Researcher: The target is ferrous iron transport protein A from Eubacteriales: MELGLDAMAPGQRGRIATLVGSGPMARRLGDLGFVQGTGITCLYRSPAGDPTAYGIRGTVIALRKQDAARVRVRL

The starting binder is a nanobody, numbered sequentially along its chain: QVQLQESGGGLVQAGGSLRLSCAASGRSVSTLVVGWYRQAPGKERELVATIDTDGRTIYADSVRGRFTIARDNAKNTVYLQMNSLNPEDTAVYYCNAVDLSAPESIIPSYWGQGTQVTVSS

A model of the two together, with the target as the first chain:
């Protein structure tokens, strides 16, 4: 099952399928490891619904929904 | 800026217990997602446990049932209670925090310097 990273729920684990889009923010996400095959865990979503913290490549990065939506994950 | 200081590491016999502390400054731990990570020699850093601002916890499968993460807001500190330790738990343990109140679209996390845990058989 494939979904946007922004739809991933806390506690779920998956692997990145693809990074959608281009430009500086997409490049930054790629440089941070949001690329095909990378394991990712959804750790926590702020009570306001945004941002969400993800575990990736041995670190934690929080993303706002607009940037998380650029990332497709396979559970 | 958030600064994190780990303590409580050391040498312990297999089957023993240790409690690690991660003292935060610059922000209240109540607003941070805090986690413990570990890195054994020759291995990549791996998640051990996290606690969110609501107190919800996530544990790595390898430590579930043996380790407990907890937050003490009064001391601005996050603890990792490690029970039933075995030699495979030997690693440098790092505290990590992310401030979800930061205004940026991509929010990296803060790291402590690490504390060594060595479990002898």
């Amino acid at each position: 099952m494939e979904l946007g990273l922004d739809a991933m729920a806390p506690g779920q684990r998956g692997r990145i399928a693809t990074l959608v889009g281009s430009g500086p923010m997409a490049r930054r996400l790629g440089d941070l490891g949001f690329v095909q095959g990378t394991g990712i865990t959804c750790l926590y979503r702020s009570p306001a619904g945004d941002p969400t913290a993800y575990g990736i490549r041995g670190t934690v990065i929080a993303l706002r929904k607009q940037d998380a939506a650029r990332v497709r994950v396979r559970l | 800026q958030v600064q994190l200081q780990e303590s409580g590491g050391g040498l312990v016999q297999a089957g023993g217990s240790l409690r690690l502390s991660c003292a935060a400054s610059g922000r209240s731990v109540s607003t941070l997602v805090v986690g413990w990570y570990r890195q054994a020699p020759g291995k990549e850093r791996e998640l051990v446990a996290t606690i969110d601002t609501d107190g919800r916890t996530i544990y790595a499968d390898s430590v579930r049932g043996r380790f407990t993460i907890a937050r003490d807001n009064a001391k601005n500190t996050v603890y990792l209670q490690m029970n039933s330790l075995n030699p495979e738990d030997t690693a440098v343990y790092y505290c990590n925090a992310v401030d979800l109140s930061a205004p940026e679209s991509i929010i990296p996390s803060y790291w402590g310097q690490g504390t060594q845990v060595t479990v002898s058989s």

Where does it sit?

Modeller: Nothing here is measured: the structures and all changes in binding are model predictions. The nanobody's CDR1 and CDR2 lie near the target's strand residues L43 and Y44. CDR3 follows the target's T59 to R64, touches its loop at S46 and P51, and reaches the helix bearing M25, R28, L29 and L32.

Researcher: That design is our template until something beats it. What does V98M/E104Y do in CDR3?

Modeller: The modelled interface is essentially unchanged. Methionine reaches beyond the target's V60 to I61 and A62, but tyrosine loses position 104's backbone hydrogen bond to target R64. The template stays.

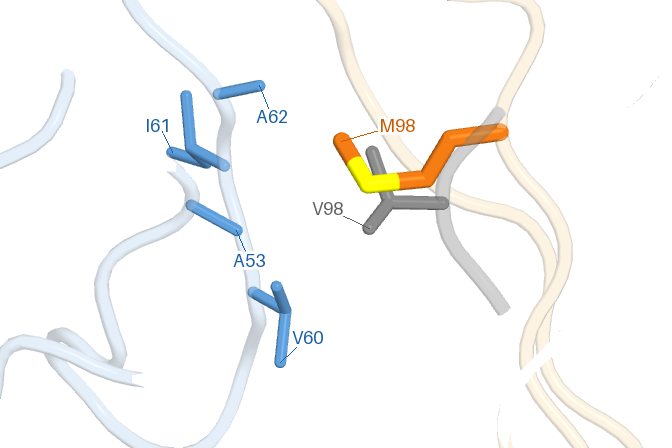
V98M beside target V60, I61 and A62, with the old side chain gray, the new one orange and the target blue. In every panel, a dashed line is a polar contact in that particular model; only those that persist from model to model count as bonds in the text.

Researcher: And L100P, also in CDR3?

Modeller: It is predicted to impair binding. Leucine spans the target's Y44, S46 and P51, whereas proline keeps only Y44, probably for lack of reach.

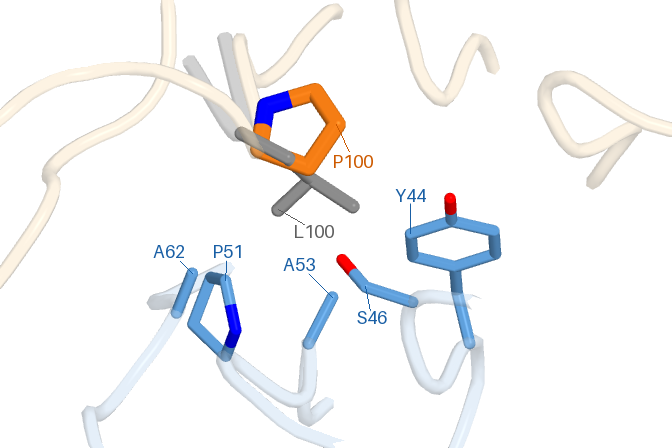
L100P with target Y44, S46 and P51.

Researcher: What about V98L?

Modeller: Predicted binding hardly moves. Leucine rests on target V60 as valine does, while the binder's I107 loses target P51. The swap is not kept.

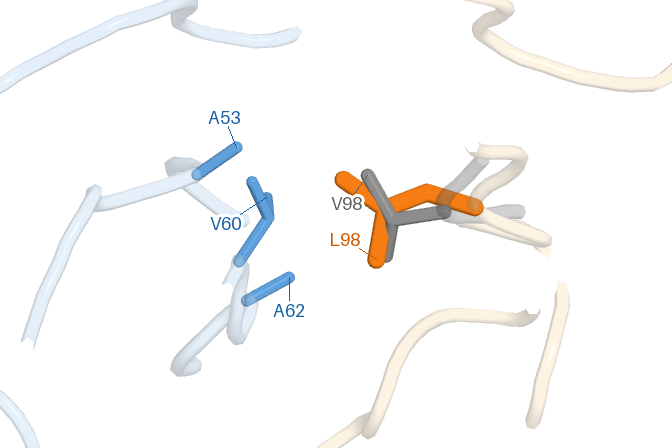
V98L near target A53, V60 and A62.

Researcher: How does D52Y/T53L/N96S/L100A fare, across CDR2 and CDR3?

Modeller: The modelled interface deteriorates, and no reliable pose emerges. Leucine cannot make T53's hydrogen bond to target Y44, and alanine lacks L100's reach, but no single swap can be blamed.

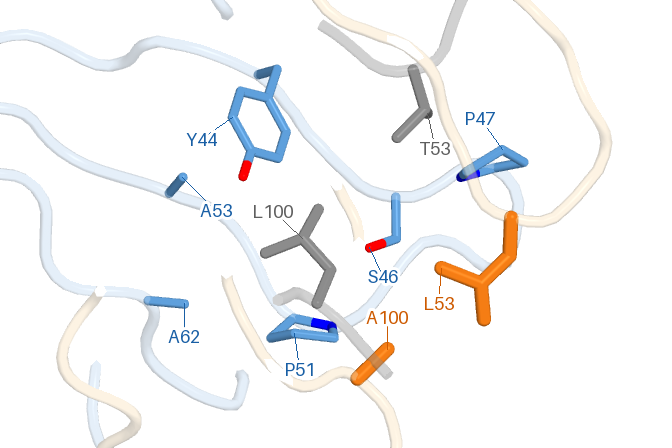
L100A and T53L around target Y44, S46, P47 and P51.

Researcher: And D52N/N96H/A102S/P108L?

Modeller: This design is predicted to improve binding and becomes the template. Proline 108 only grazes target V60, while leucine lies against L32 and I61. The other swapped positions keep their target partners, Y44, V60 and R64 respectively, though the binder's S105 loses its hydrogen bonds. The added nonpolar contact may help, but the gain belongs to the group.

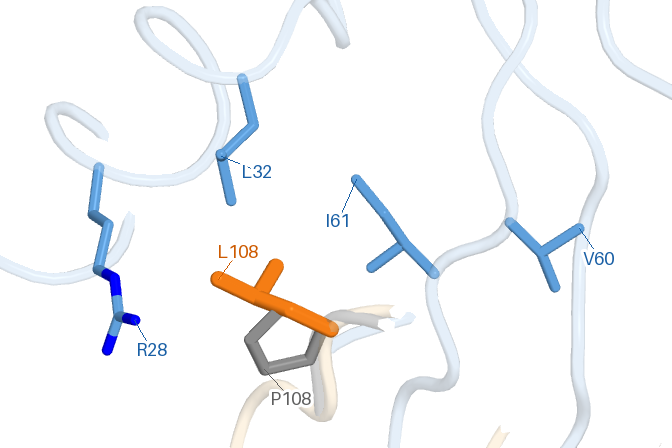
P108L with target L32, V60 and I61.

Researcher: What does V98L do in this background?

Modeller: The modelled interface improves, so we carry it forward. Leucine now bridges the target's V60 and Y44. In CDR2, T50 gains Y44, while N52 leaves it for target P47 and a hydrogen bond to target R45's backbone. The same swap was neutral earlier, so its value seems to depend on its neighbours.

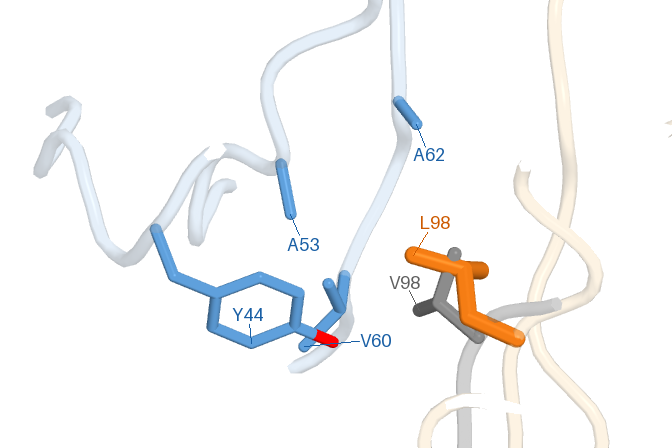
V98L with target Y44 and V60.

Researcher: And L100P on this template?

Modeller: It is predicted to impair binding severely. Proline gains a backbone hydrogen bond to target R64 but gives up S46 and P51, and the binder's L108 loses its packing. Both proline designs lose those loop contacts, suggesting that they matter.

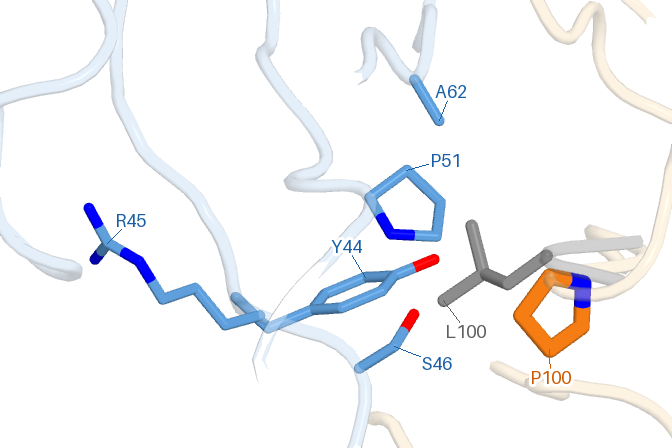
L100P beside target Y44, S46 and P51.

Researcher: What about L98F/I106V/I107F/L108I, all hydrophobic swaps in CDR3?

Modeller: The modelled interface deteriorates sharply. I106 nestles among the target's M25, R28, L29, L32 and L63, but the shorter valine reaches only M25 and L63. I108 also falls away from L32 and I61. Both phenylalanines find new partners, which apparently cannot make up for a looser hold on the helix.

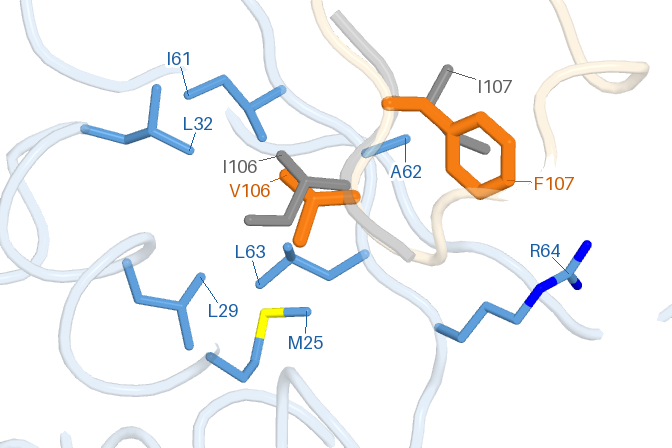
I106V and I107F with target M25, L29, L32, A62 and L63.

Researcher: And L98V/L100M/I107L/S109T?

Modeller: Predicted binding is heavily impaired, with no dependable pose. In the template, I107 pairs backbones with target A62 and S109 hydrogen-bonds to V60's backbone. Even conservative swaps may disturb this run along the strand, though the cause is unresolved.

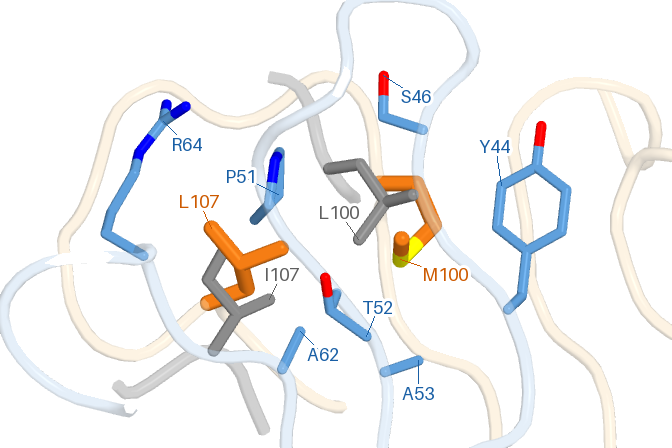
I107L and L100M near target S46, P51 and A62.

Researcher: What if N52D/H96N/L98V/L108P restores those starting residues?

Modeller: The modelled interface deteriorates greatly. The binder's S105 regains its hydrogen bonds, but position 52 loses target R45 and P47, 98 loses Y44, and 108 loses L32 and I61. A102S is the only swap left, so it seems insufficient alone.

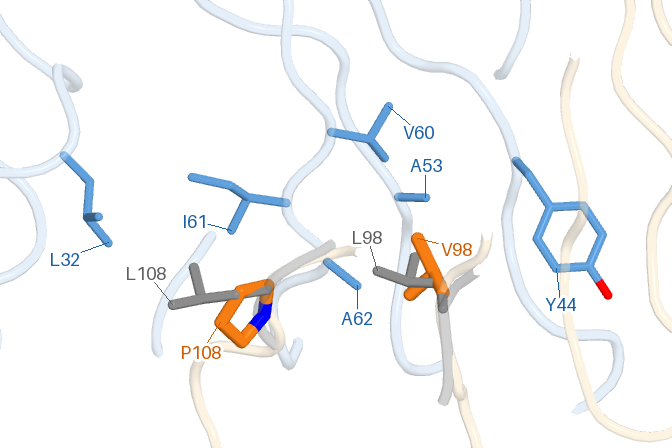
L98V and L108P with target L32, Y44, V60 and I61.

Researcher: And L108G alone?

Modeller: Predicted binding stays about level, and the template stands. Glycine gives up target L32 and I61, so that packing appears dispensable. This weakens the case that leucine's contacts explain the earlier gain.

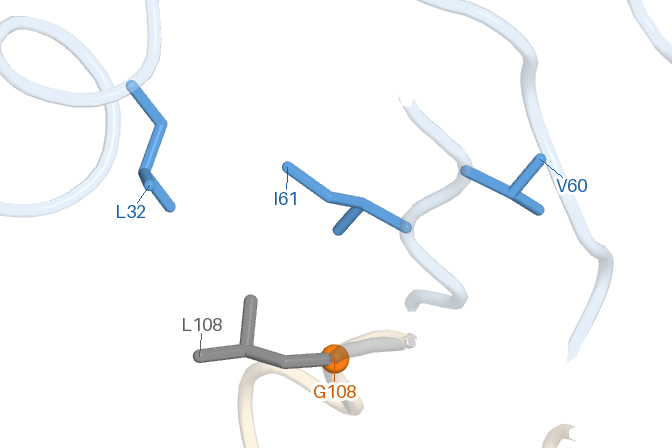
L108G near target L32, V60 and I61.

Researcher: What about L108F?

Modeller: The modelled interface holds steady. Phenylalanine meets target L32 and I61 just as leucine does, so the position seems tolerant of size. We retain leucine.

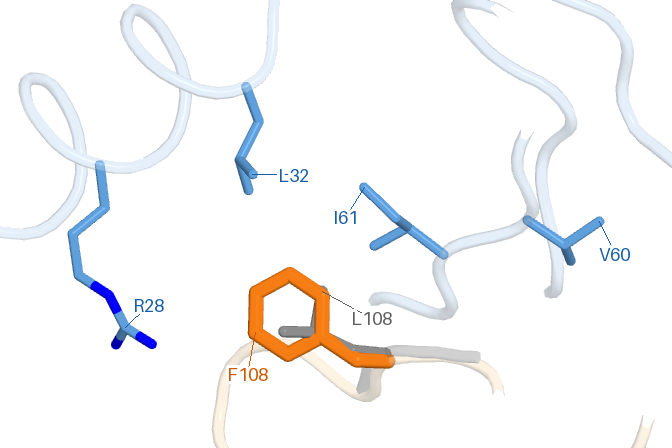
L108F with target R28, L32 and I61.

Researcher: How about V33I/N52H/I106Y/S109I, spanning all three CDRs?

Modeller: A large impairment is predicted, and the pose is uncertain. Tyrosine may crowd the pocket I106 occupies, and isoleucine lacks S109's hydroxyl for bonding to target V60. The swaps near target Y44 and P47 could also contribute.

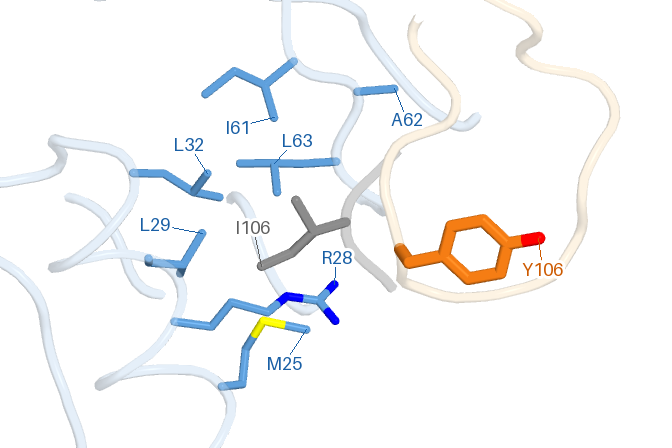
I106Y among target M25, R28, L29, L32 and L63.

Researcher: And D54E/S105L/L108E/S109F?

Modeller: The modelled interface deteriorates badly, leaving no trustworthy pose. S109's hydroxyl goes again, glutamate brings charge where L108 meets nonpolar target residues, and leucine adds bulk where S105 only skims the target. Any of these might be responsible.

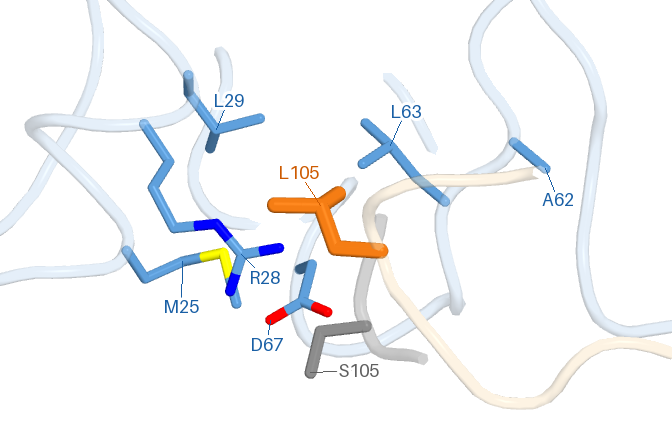
S105L near target M25, A62, L63 and D67.

Researcher: What does N52V/E104D do?

Modeller: Binding is predicted to improve, making this the template. Valine keeps target P47, a plausible partner for a small nonpolar group. It gives up the hydrogen bond to target R45's backbone, but the binder's R56 now supplies one. D104 retains the backbone bond to target R64, while L108 loses L32. The two swaps' shares cannot be separated.

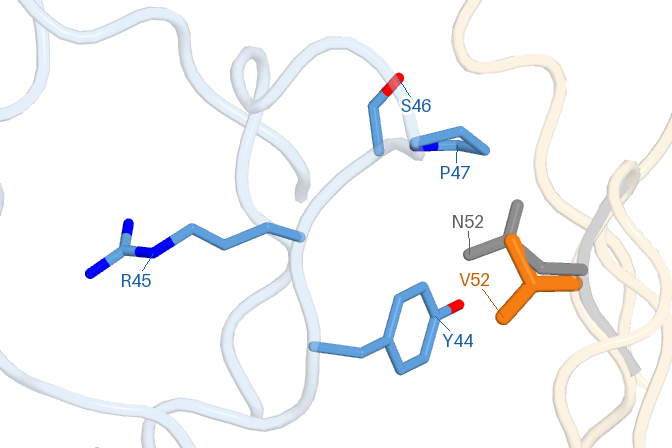
N52V beside target Y44, R45, S46 and P47.

Researcher: And I106F by itself?

Modeller: It is predicted to impair binding greatly. Phenylalanine touches the same target residues as isoleucine, so the contacts alone do not explain this. The pocket between helix and strand may suit a branched aliphatic chain better than a broad, rigid ring.

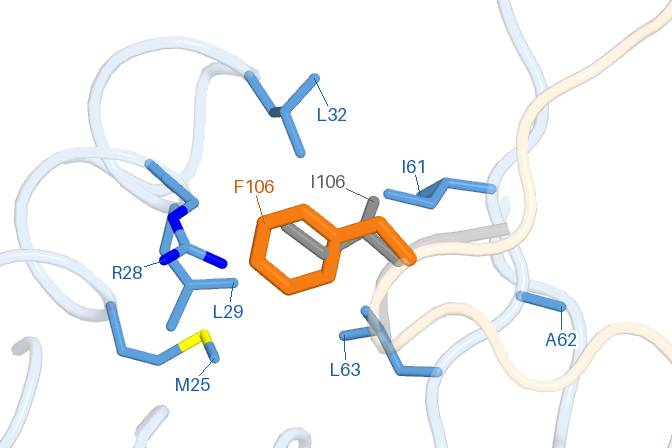
I106F among target M25, R28, L29, L32 and L63.

Researcher: What about L98K/S105D/I106W/I107L?

Modeller: The modelled interface deteriorates steeply, with no convincing pose. Tryptophan is bulkier still, lysine puts charge by target Y44 and V60, and aspartate could repel target D67. These are possibilities only.

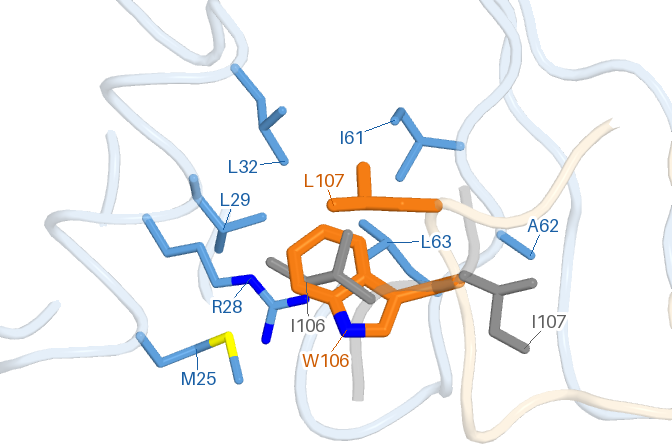
I106W and I107L with target M25, L29, L32, A62 and L63.

Researcher: And I58W/S102Q/S105M/I106Q?

Modeller: Predicted binding is strongly impaired, and the model cannot settle on a pose. Glutamine puts a polar amide in I106's largely nonpolar pocket, while tryptophan may be too large where I58 meets target Y44. Neither effect is isolated.

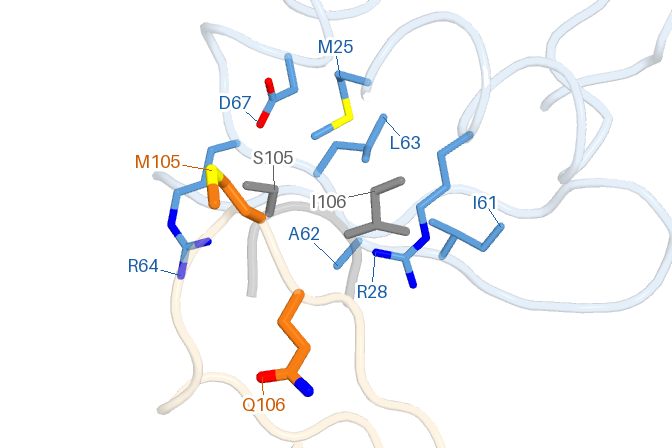
I106Q and S105M, laid onto the earlier design's pose, near target M25, R28, L63 and D67.

Researcher: What does I58G do in CDR2?

Modeller: The modelled interface deteriorates markedly. Isoleucine leans on target Y44, whereas glycine makes no lasting contact. The binder's R56 also loses its hydrogen bond and L98 loses target V60, suggesting that I58 steadies more than its own spot.

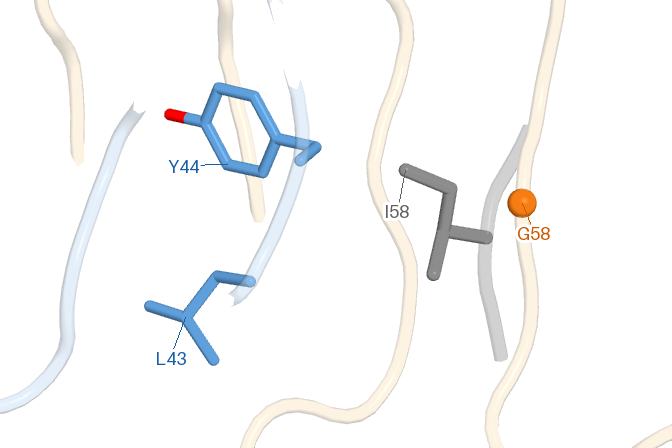
I58G beside target L43 and Y44.

Researcher: Which design comes out best overall?

Modeller: The one carrying D52V/N96H/V98L/A102S/E104D/P108L relative to the start. Its modelled interface is confident and greatly improved: QVQLQESGGGLVQAGGSLRLSCAASGRSVSTLVVGWYRQAPGKERELVATIVTDGRTIYADSVRGRFTIARDNAKNTVYLQMNSLNPEDTAVYYCHALDLSSPDSIILSYWGQGTQVTVSS

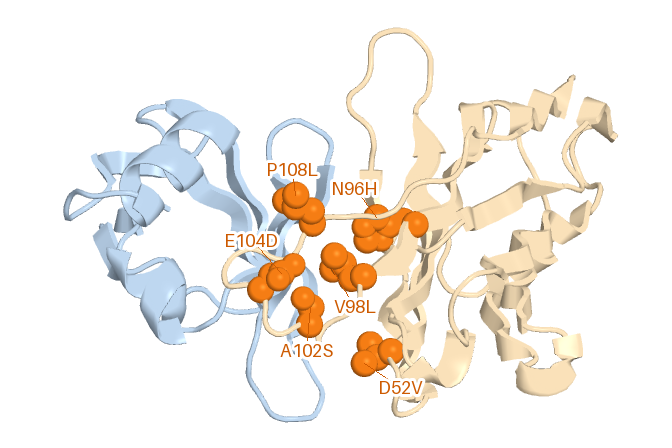
The whole final complex, target pale blue and binder pale orange, with side chains that differ from the start as orange spheres.

Researcher: So what does this target want from a binder?

Modeller: The predictions favor well-fitted aliphatic side chains: isoleucine at binder 106 among the target's M25, R28, L29, L32 and L63, isoleucine at 58 against Y44, and leucine at 100 on S46 and P51. Leucine at 98 bridges target Y44 and V60 when its neighbours suit it, and valine fits at 52 beside target P47.

The favored designs also hydrogen-bond along the target's strand and adjoining loop, with binder I107 to A62, S109 to V60, and backbone-mediated bonds from 102 and 104 to R64. Binder 108 is permissive, accepting glycine, leucine or phenylalanine.

The clearest things to avoid are phenylalanine at 106, proline at 100 and glycine at 58. Every other replacement at 106, and every one at 107 or 109, also fares poorly in the predictions, though only alongside other swaps.